Side-chain preferences of a minibinder against a VOC domain-containing protein

The target, a VOC domain-containing protein from Pseudomonadota, has the sequence: MKVAHVALWTADLAEQAAFWQEFFSAQVGEKYVSQNRPGFESHFVQLSEGASIELMTLPVLADALTNKEGCGWAHVAISVGSKADVEALASKAAERGILVAPPRMTGDGFYEAIVSDPDGNLIEITSD

The starting binder, 64 residues long, is: MARAFLESFYRENREVLEAGDFSSISRAQKKRVRRAYGEVFASGELSLAEYAKSEWFLLMRRLQ

Structure prediction before any mutation:
Amino acid sequence: MKVAHVALWTADLAEQAAFWQEFFSAQVGEKYVSQNRPGFESHFVQLSEGASIELMTLPVLADALTNKEGCGWAHVAISVGSKADVEALASKAAERGILVAPPRMTGDGFYEAIVSDPDGNLIEITSD
Amino acid sequence: MARAFLESFYRENREVLEAGDFSSISRAQKKRVRRAYGEVFASGELSLAEYAKSEWFLLMRRLQ
């Protein structure tokens, strides 16, 4: 078994797609417009390998939860290469005002930081 | 200009920021604030580690 994709809700599908393309150099697939659920649209986003990311929108969405330490999915983690690659992306995130946690060593030897997407979803960037 | 914007934003929104309820801050305003913090980082002489300990970064994290 493997993870086929993970999904997130966004209030602005175009902005979210642009973020993945610009920040992660991801490939953004064609927009899907649902015939079974009026107003549902999505993009699939692909990194170099692994699970795809599904960006989903509806005309009306509830606001994001303000408590990020609630029960549920906390973040998606993306392996981005070396410790230097983590540092470079964290600096880019800081320049864009979306760095949530600065790079640090974990107890198991990974180097990681946390960034925010346009909707406040947390993304962990980690060393290979 | 980024610092002046942040000072004005902080002053105009003090009660909301102190209460920790950011729901009244629009998506567009959050985006502008994030850009202003990024400009503060880019214009300073601070390393990423130094920036991450600054009051600017700590405030920005609360908006996430």
């Amino acid at each position: 078994m493997k993870v086929a994709h993970v999904a997130l809700w966004t209030a602005d599908l175009a902005e979210q797609a642009a973020f993945w393309q610009e920040f992660f150099s991801a490939q953004v697939g064609e927009k899907y417009v649902s015939q079974n659920r009026p107003g549902f649209e999505s993009h699939f986003v692909q990194l170099s390998e692994g699970a795809s990311i599904e960006l989903m929108t509806l005309p009306v969405l509830a606001d994001a939860l303000t408590n990020k330490e609630g029960c549920g999915w906390a973040h998606v983690a993306i392996s981005v290469g070396s410790k230097a690659d983590v540092e470079a992306l964290a600096s880019k995130a800081a320049e864009r005002g979306i760095l949530v946690a600065p790079p640090r060593m974990t107890g198991d030897g990974f180097y990681e930081a946390i960034v925010s997407d346009p909707d406040g979803n947390l993304i962990e960037i980690t060393s290979d | 200009m980024a610092r002046a914007f942040l000072e004005s934003f902080y002053r105009e929104n003090r009660e909301v920021l102190e209460a920790g309820d950011f729901s009244s801050i629009s998506r567009a305003q959050k985006k502008r604030v994030r850009r202003a913090y990024g400009e503060v980082f880019a214009s300073g002489e601070l390393s990423l580690a130094e920036y991450a300990k600054s009051e600017w970064f700590l405030l920005m994290r609360r908006l996430q």

The site combines an acidic patch, target E15 and D119, with a stretch running from the helix around target A94 through G97 into the nonpolar loop L99 to P102. Every structure and outcome described here is computed, and none is measured.

In the starting binder, helix 2 supplies R27, which forms salt bridges with both acidic residues, and K31, which pairs with target E15. Binder R34 lies against target G97, and F41 against target A94 and E95. Helix 3 brings L48, Y51 and A52 to the target helix and loop, while F57, M60 and R61 of helix 4 and the terminal Q64 line the loop. Each mutant is built on, and compared with, the best design so far, called the template. Mutations always refer to the binder.

K30→R/L48→D/M60→L is predicted to be harmful, and the mutant cannot be placed reliably on the target. In the template, L48 rests on target A90, S91 and P103, M60 meets target L99, and K30 has no consistent partner. Burying aspartate on this largely nonpolar surface could be costly, but the three effects cannot be separated.

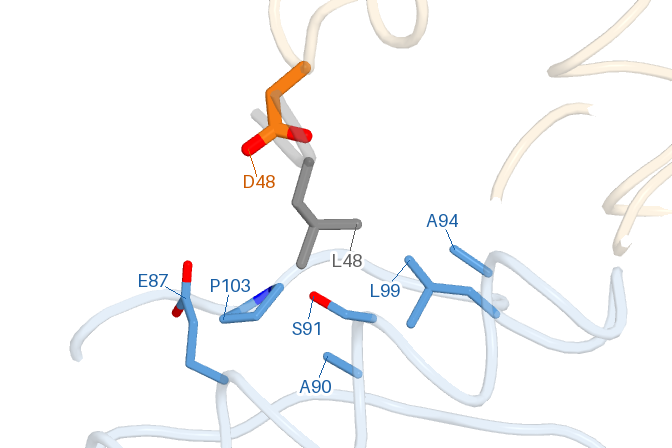
L48→D, overlaid on the template pose near target A90, S91 and P103, with the old side chain gray, the new one orange and target residues blue. The close-ups each come from a single predicted structure, whose polar contacts are dashed; the text counts only contacts that most of the models share.

L48→Y alone underperforms in silico, yielding no dependable binding geometry. The aromatic ring may fit less well than leucine against target A90, S91 and P103.

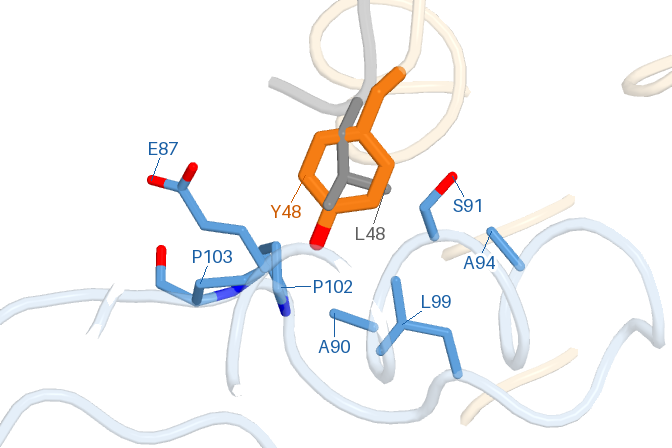
L48→Y beside target A90, S91 and P103.

L48→V/Y51→E/R61→G also underperforms in silico, with its placement uncertain. It shortens residue 48, puts a charge where Y51 meets target A94, and removes the R61 hydrogen bond to the backbone of target V100. Any of these could contribute.

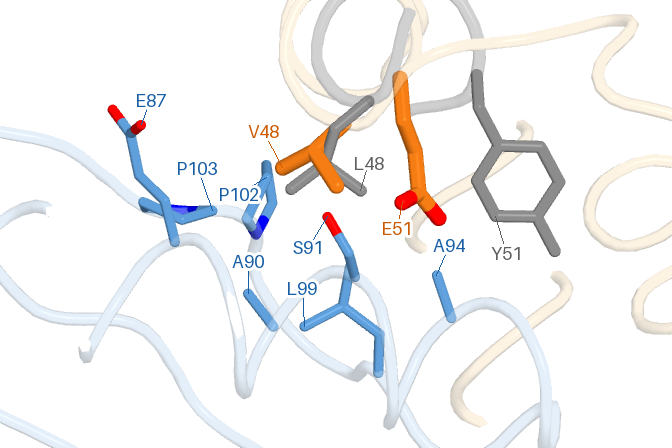
L48→V/Y51→E near target S91, A94 and L99.

R27→Q is predicted to be harmful, and no convincing complex emerges. Besides its two salt bridges, R27 donates a hydrogen bond to the backbone of target P118. Glutamine can hydrogen-bond but is shorter and neutral, suggesting that charge or reach matters here.

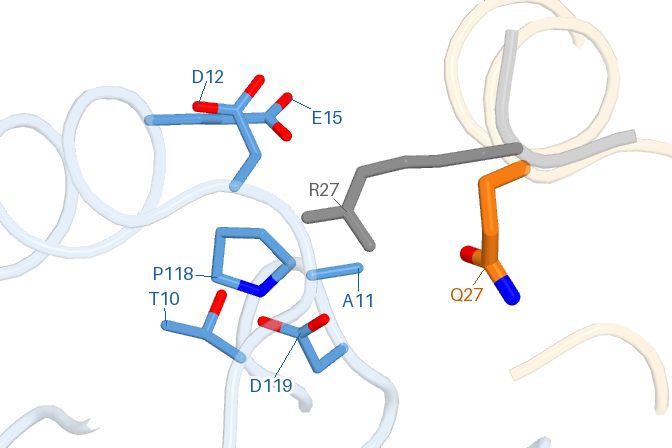
R27→Q, overlaid on the template pose near target E15, P118 and D119.

F22→S outperforms the starting design in silico and becomes the template. The loop phenylalanine has no stable target contact, whereas serine grazes target T66. Binder S23 now rests on T66 too, and R34 and Y51 gain hydrogen bonds to the target backbone at P118 and L99, respectively, although F41 and L48 lose some packing. A small polar residue may let the binder settle more favorably.

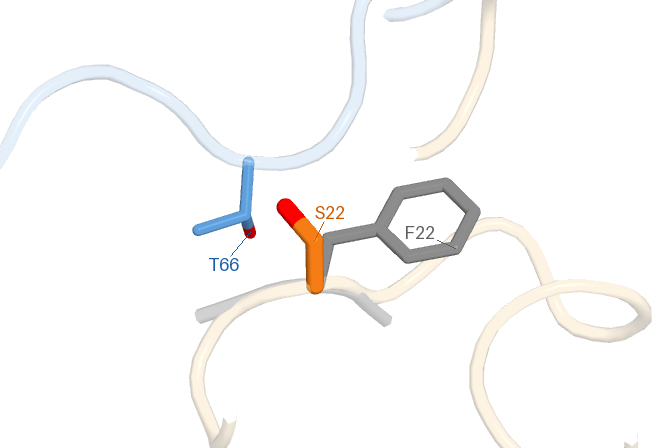
F22→S near target T66, with the earlier binder overlaid on the new pose.

D21→R/Y37→L/A42→R is predicted to be helpful, and all three mutations are carried forward. L37 packs against target G97 and R42 against target E95, where their predecessors make only glancing contact. Residue 21 gives up its slight contact with target T66, and R34 its bond to target P118. Closer packing along helix 2 may explain the gain, though no single mutation can be credited.

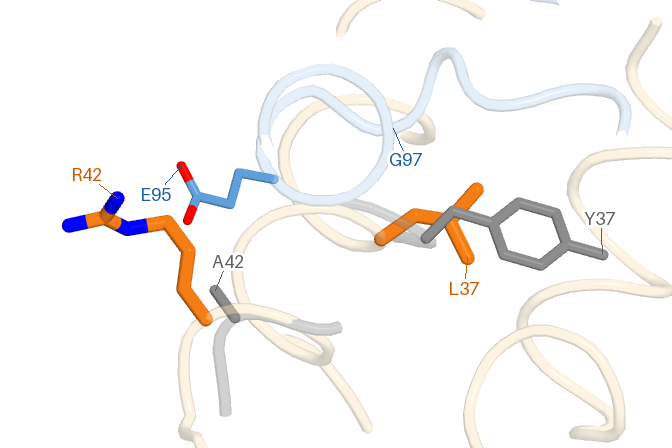
Y37→L/A42→R beside target E95 and G97.

K31→N is predicted to be harmless but brings no gain, so lysine stays. A hydrogen bond replaces the salt bridge to target E15, suggesting that a neutral polar partner suffices at this position.

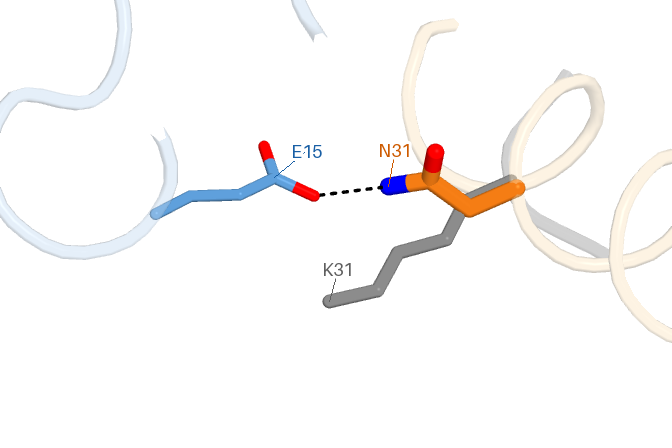
K31→N beside target E15.

With R27→F, the design underperforms in silico. Phenylalanine only brushes target P118 and cannot pair with target E15 or D119. New contacts from binder S22, R34 and F57 apparently fail to compensate.

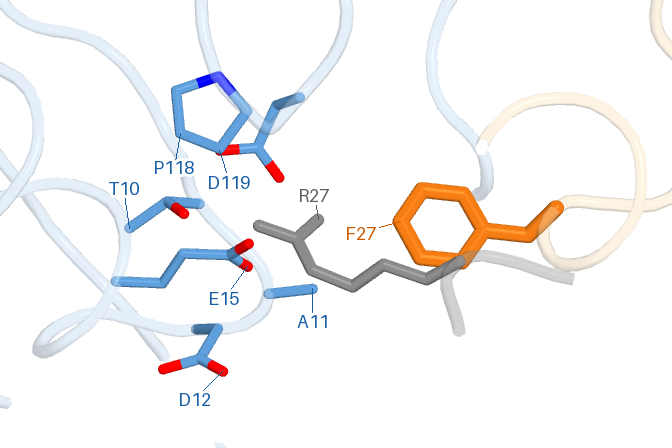
R27→F near target E15, P118 and D119.

R27→F/F57→D/Q64→S is predicted to be very harmful and leaves the binding mode unresolved. Beyond losing the R27 salt bridges, it puts a carboxylate where F57 covers target P102. It also shortens Q64, which hydrogen-bonds to target S116 and lies against target V100, G120 and L122. The share of each loss is unknown.

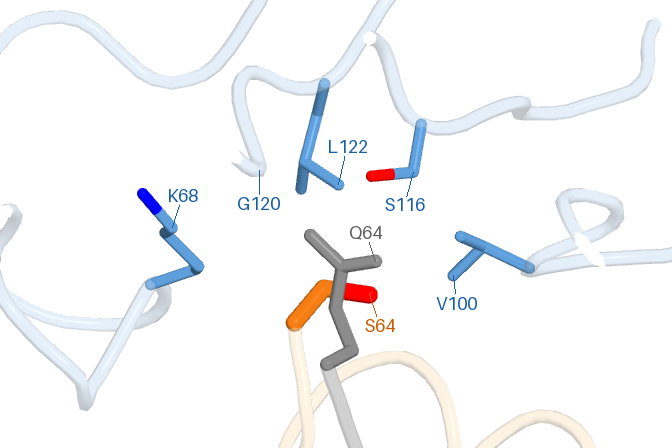
Q64→S near target V100, S116, G120 and L122.

G38→R underperforms severely in silico, with no reliable placement. The glycine sits just against target A94 through G97, where helix 2 probably passes too close to admit a long side chain.

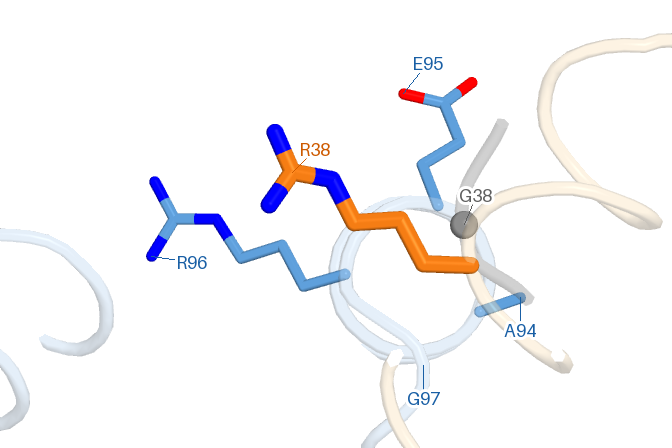
G38→R beside target A94 through G97.

R27→K/G38→R/Q64→V is likewise predicted to be very harmful, giving no credible complex. Lysine keeps the charge facing target E15 and D119, while valine cannot reproduce the side-chain bond to target S116. Since G38→R is so damaging alone, neither companion can be judged.

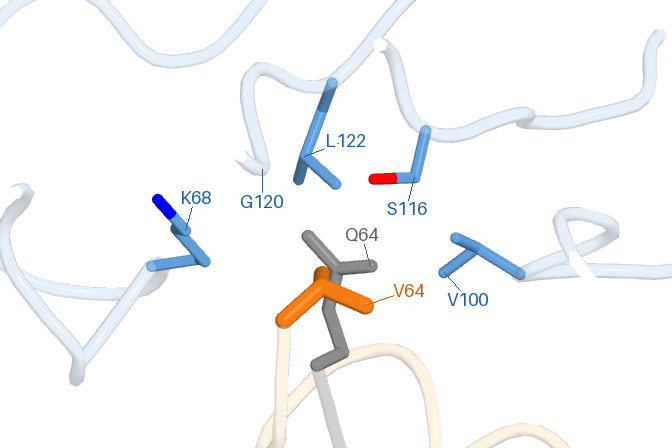
Q64→V near target V100, S116 and L122.

V40→M outperforms the template in silico and is retained. Neither side chain consistently touches the target. Binder F57 gains packing against target A101 while R61 loses it against target V100, but these shifts do not clearly explain the improvement.

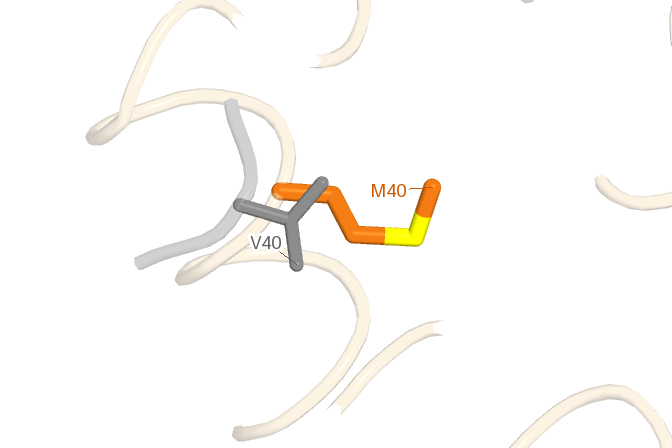
V40→M, with no target residue close enough to be drawn.

L37→R is predicted to be strongly harmful. Leucine lightly touches target A94 and G97 in this template, whereas arginine lies against G97 and bonds to its backbone. Binder R27 also gains a bond to target P118, while F57 loses target A101. The contacts do not account for so large a decline, and they show that added hydrogen bonds need not improve a design.

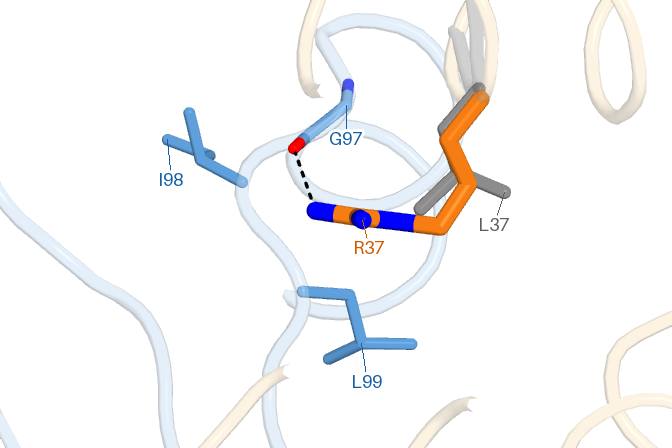
L37→R beside target G97, I98 and L99.

S22→Y underperforms by a wide margin in silico, and its position on the target is uncertain. It returns an aromatic ring to the loop beside target T66. Together with F22→S, this suggests that bulk is poorly tolerated here.

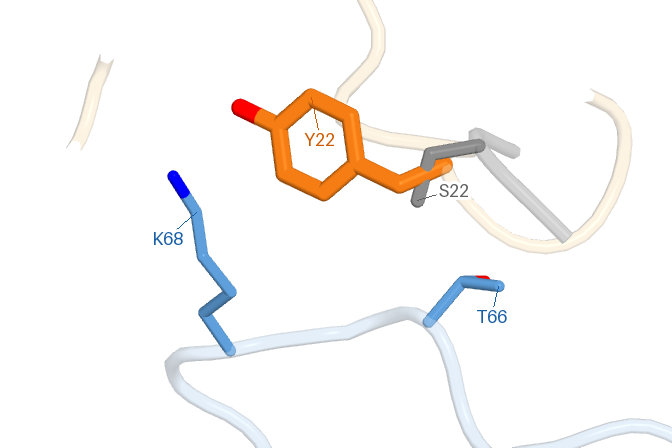
S22→Y, overlaid on the template pose near target T66 and K68.

S22→L/L48→W/Y51→F is predicted to be very harmful. Light contacts become closer ones, with L22 against target T66 and W48 spread over target E87, A90, S91, L99, P102 and P103. However, F51 lacks the hydroxyl through which tyrosine bonds to the backbone of target L99 and V100, and keeps only the packing against target P102. Q64 also loses packing against target S116. The missing hydroxyl is a plausible cause, though it is not isolated.

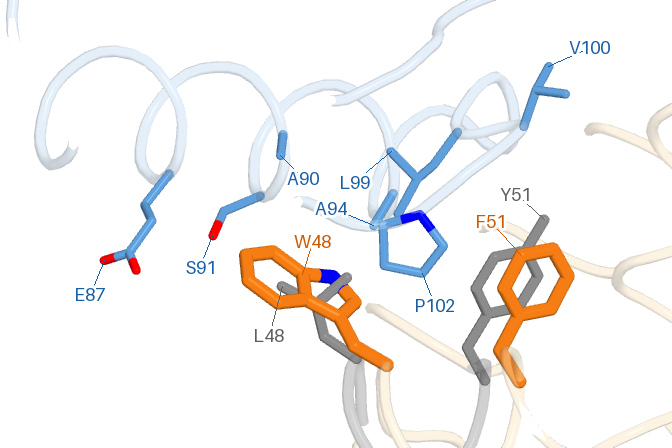
L48→W/Y51→F near target S91, L99, V100 and P102.

F57→Y is predicted to be neutral, and phenylalanine is kept. Both rings cover target V100, A101 and P102, so the shared aromatic surface seems to be what counts. A new salt bridge between binder R61 and target E69 brings no evident advantage.

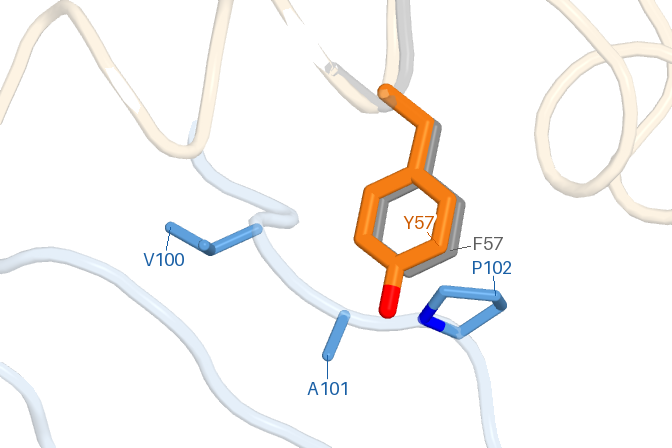
F57→Y beside target V100, A101 and P102.

G38→R, now in the template carrying M40, again underperforms severely in silico. The close approach to target A94 through G97 gives way to an undefined binding mode, consistent with crowding.

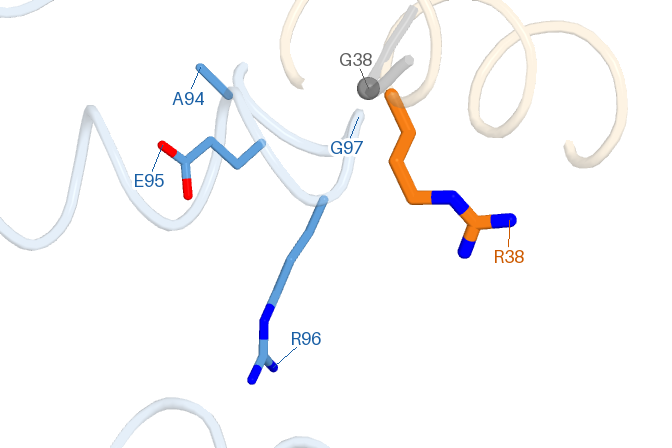
G38→R near target A94, E95, R96 and G97.

For R27→I, the predicted effect is very harmful. Isoleucine forfeits both salt bridges and only skims target D63. Binder Y51 loses its bonds to target L99 and V100, while F41 and L48 gain packing, suggesting that the whole binder shifts without its charged anchor.

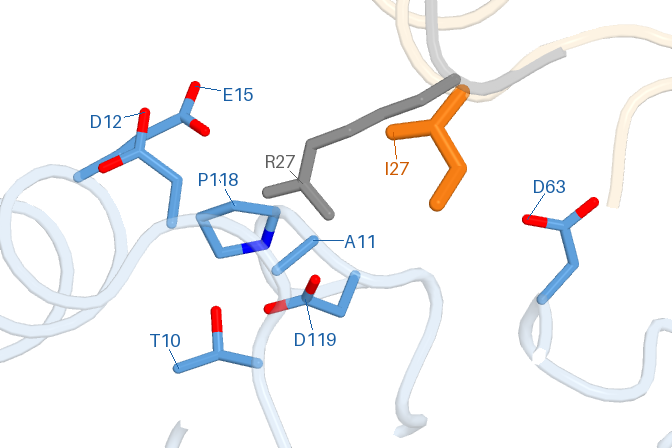
R27→I near target E15, D63 and D119.

F41→L underperforms greatly in silico and produces no trustworthy arrangement. F41 rests on target A94, and leucine, though also hydrophobic, may lack the size or flat shape needed there.

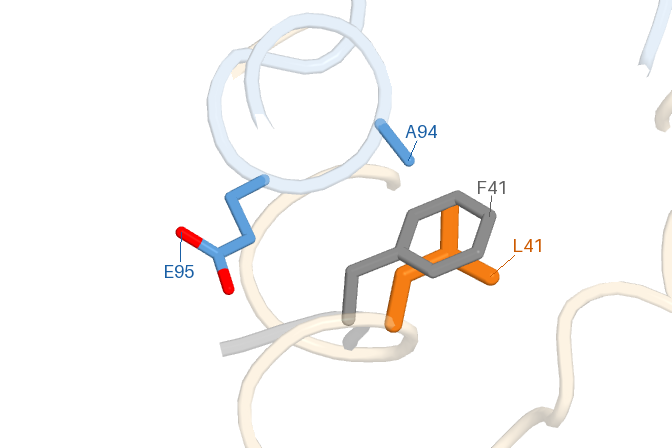
F41→L beside target A94 and E95.

The best design carries D21→R/F22→S/Y37→L/V40→M/A42→R, has a confidently predicted interface and far outperforms the start in silico: MARAFLESFYRENREVLEAGRSSSISRAQKKRVRRALGEMFRSGELSLAEYAKSEWFLLMRRLQ

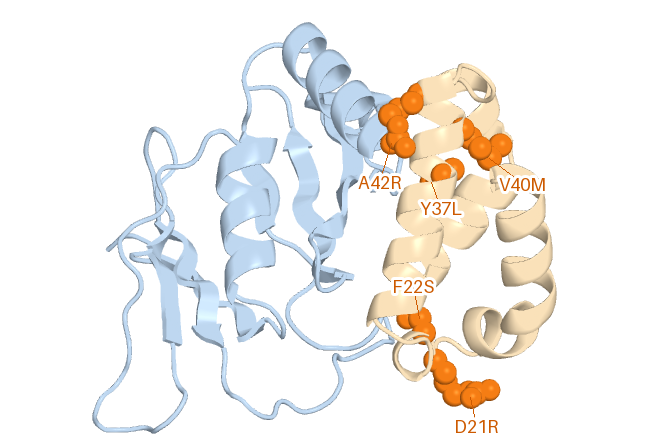
The final complex, with the target pale blue, the binder pale orange and side chains that differ from the start as orange spheres.

The predictions favor a binder that engages both the acidic patch and the nonpolar stretch. Single mutations support arginine at 27 facing target E15 and D119, glycine at 38 where helix 2 passes close, phenylalanine at 41 on target A94, and a small serine at 22 near target T66. Methionine is preferred to valine at 40, for unclear reasons. Position 31 accepts lysine or asparagine, and 57 either phenylalanine or tyrosine over target V100 to P102. Modelled contacts and combined mutations give less direct support to L37, R42, Y51 bonded to the target loop backbone, and Q64 bonded to target S116. The predictions disfavor uncharged residues at 27, aromatic rings at 22, arginine at 37 or 38, leucine at 41, and tyrosine in place of leucine at 48.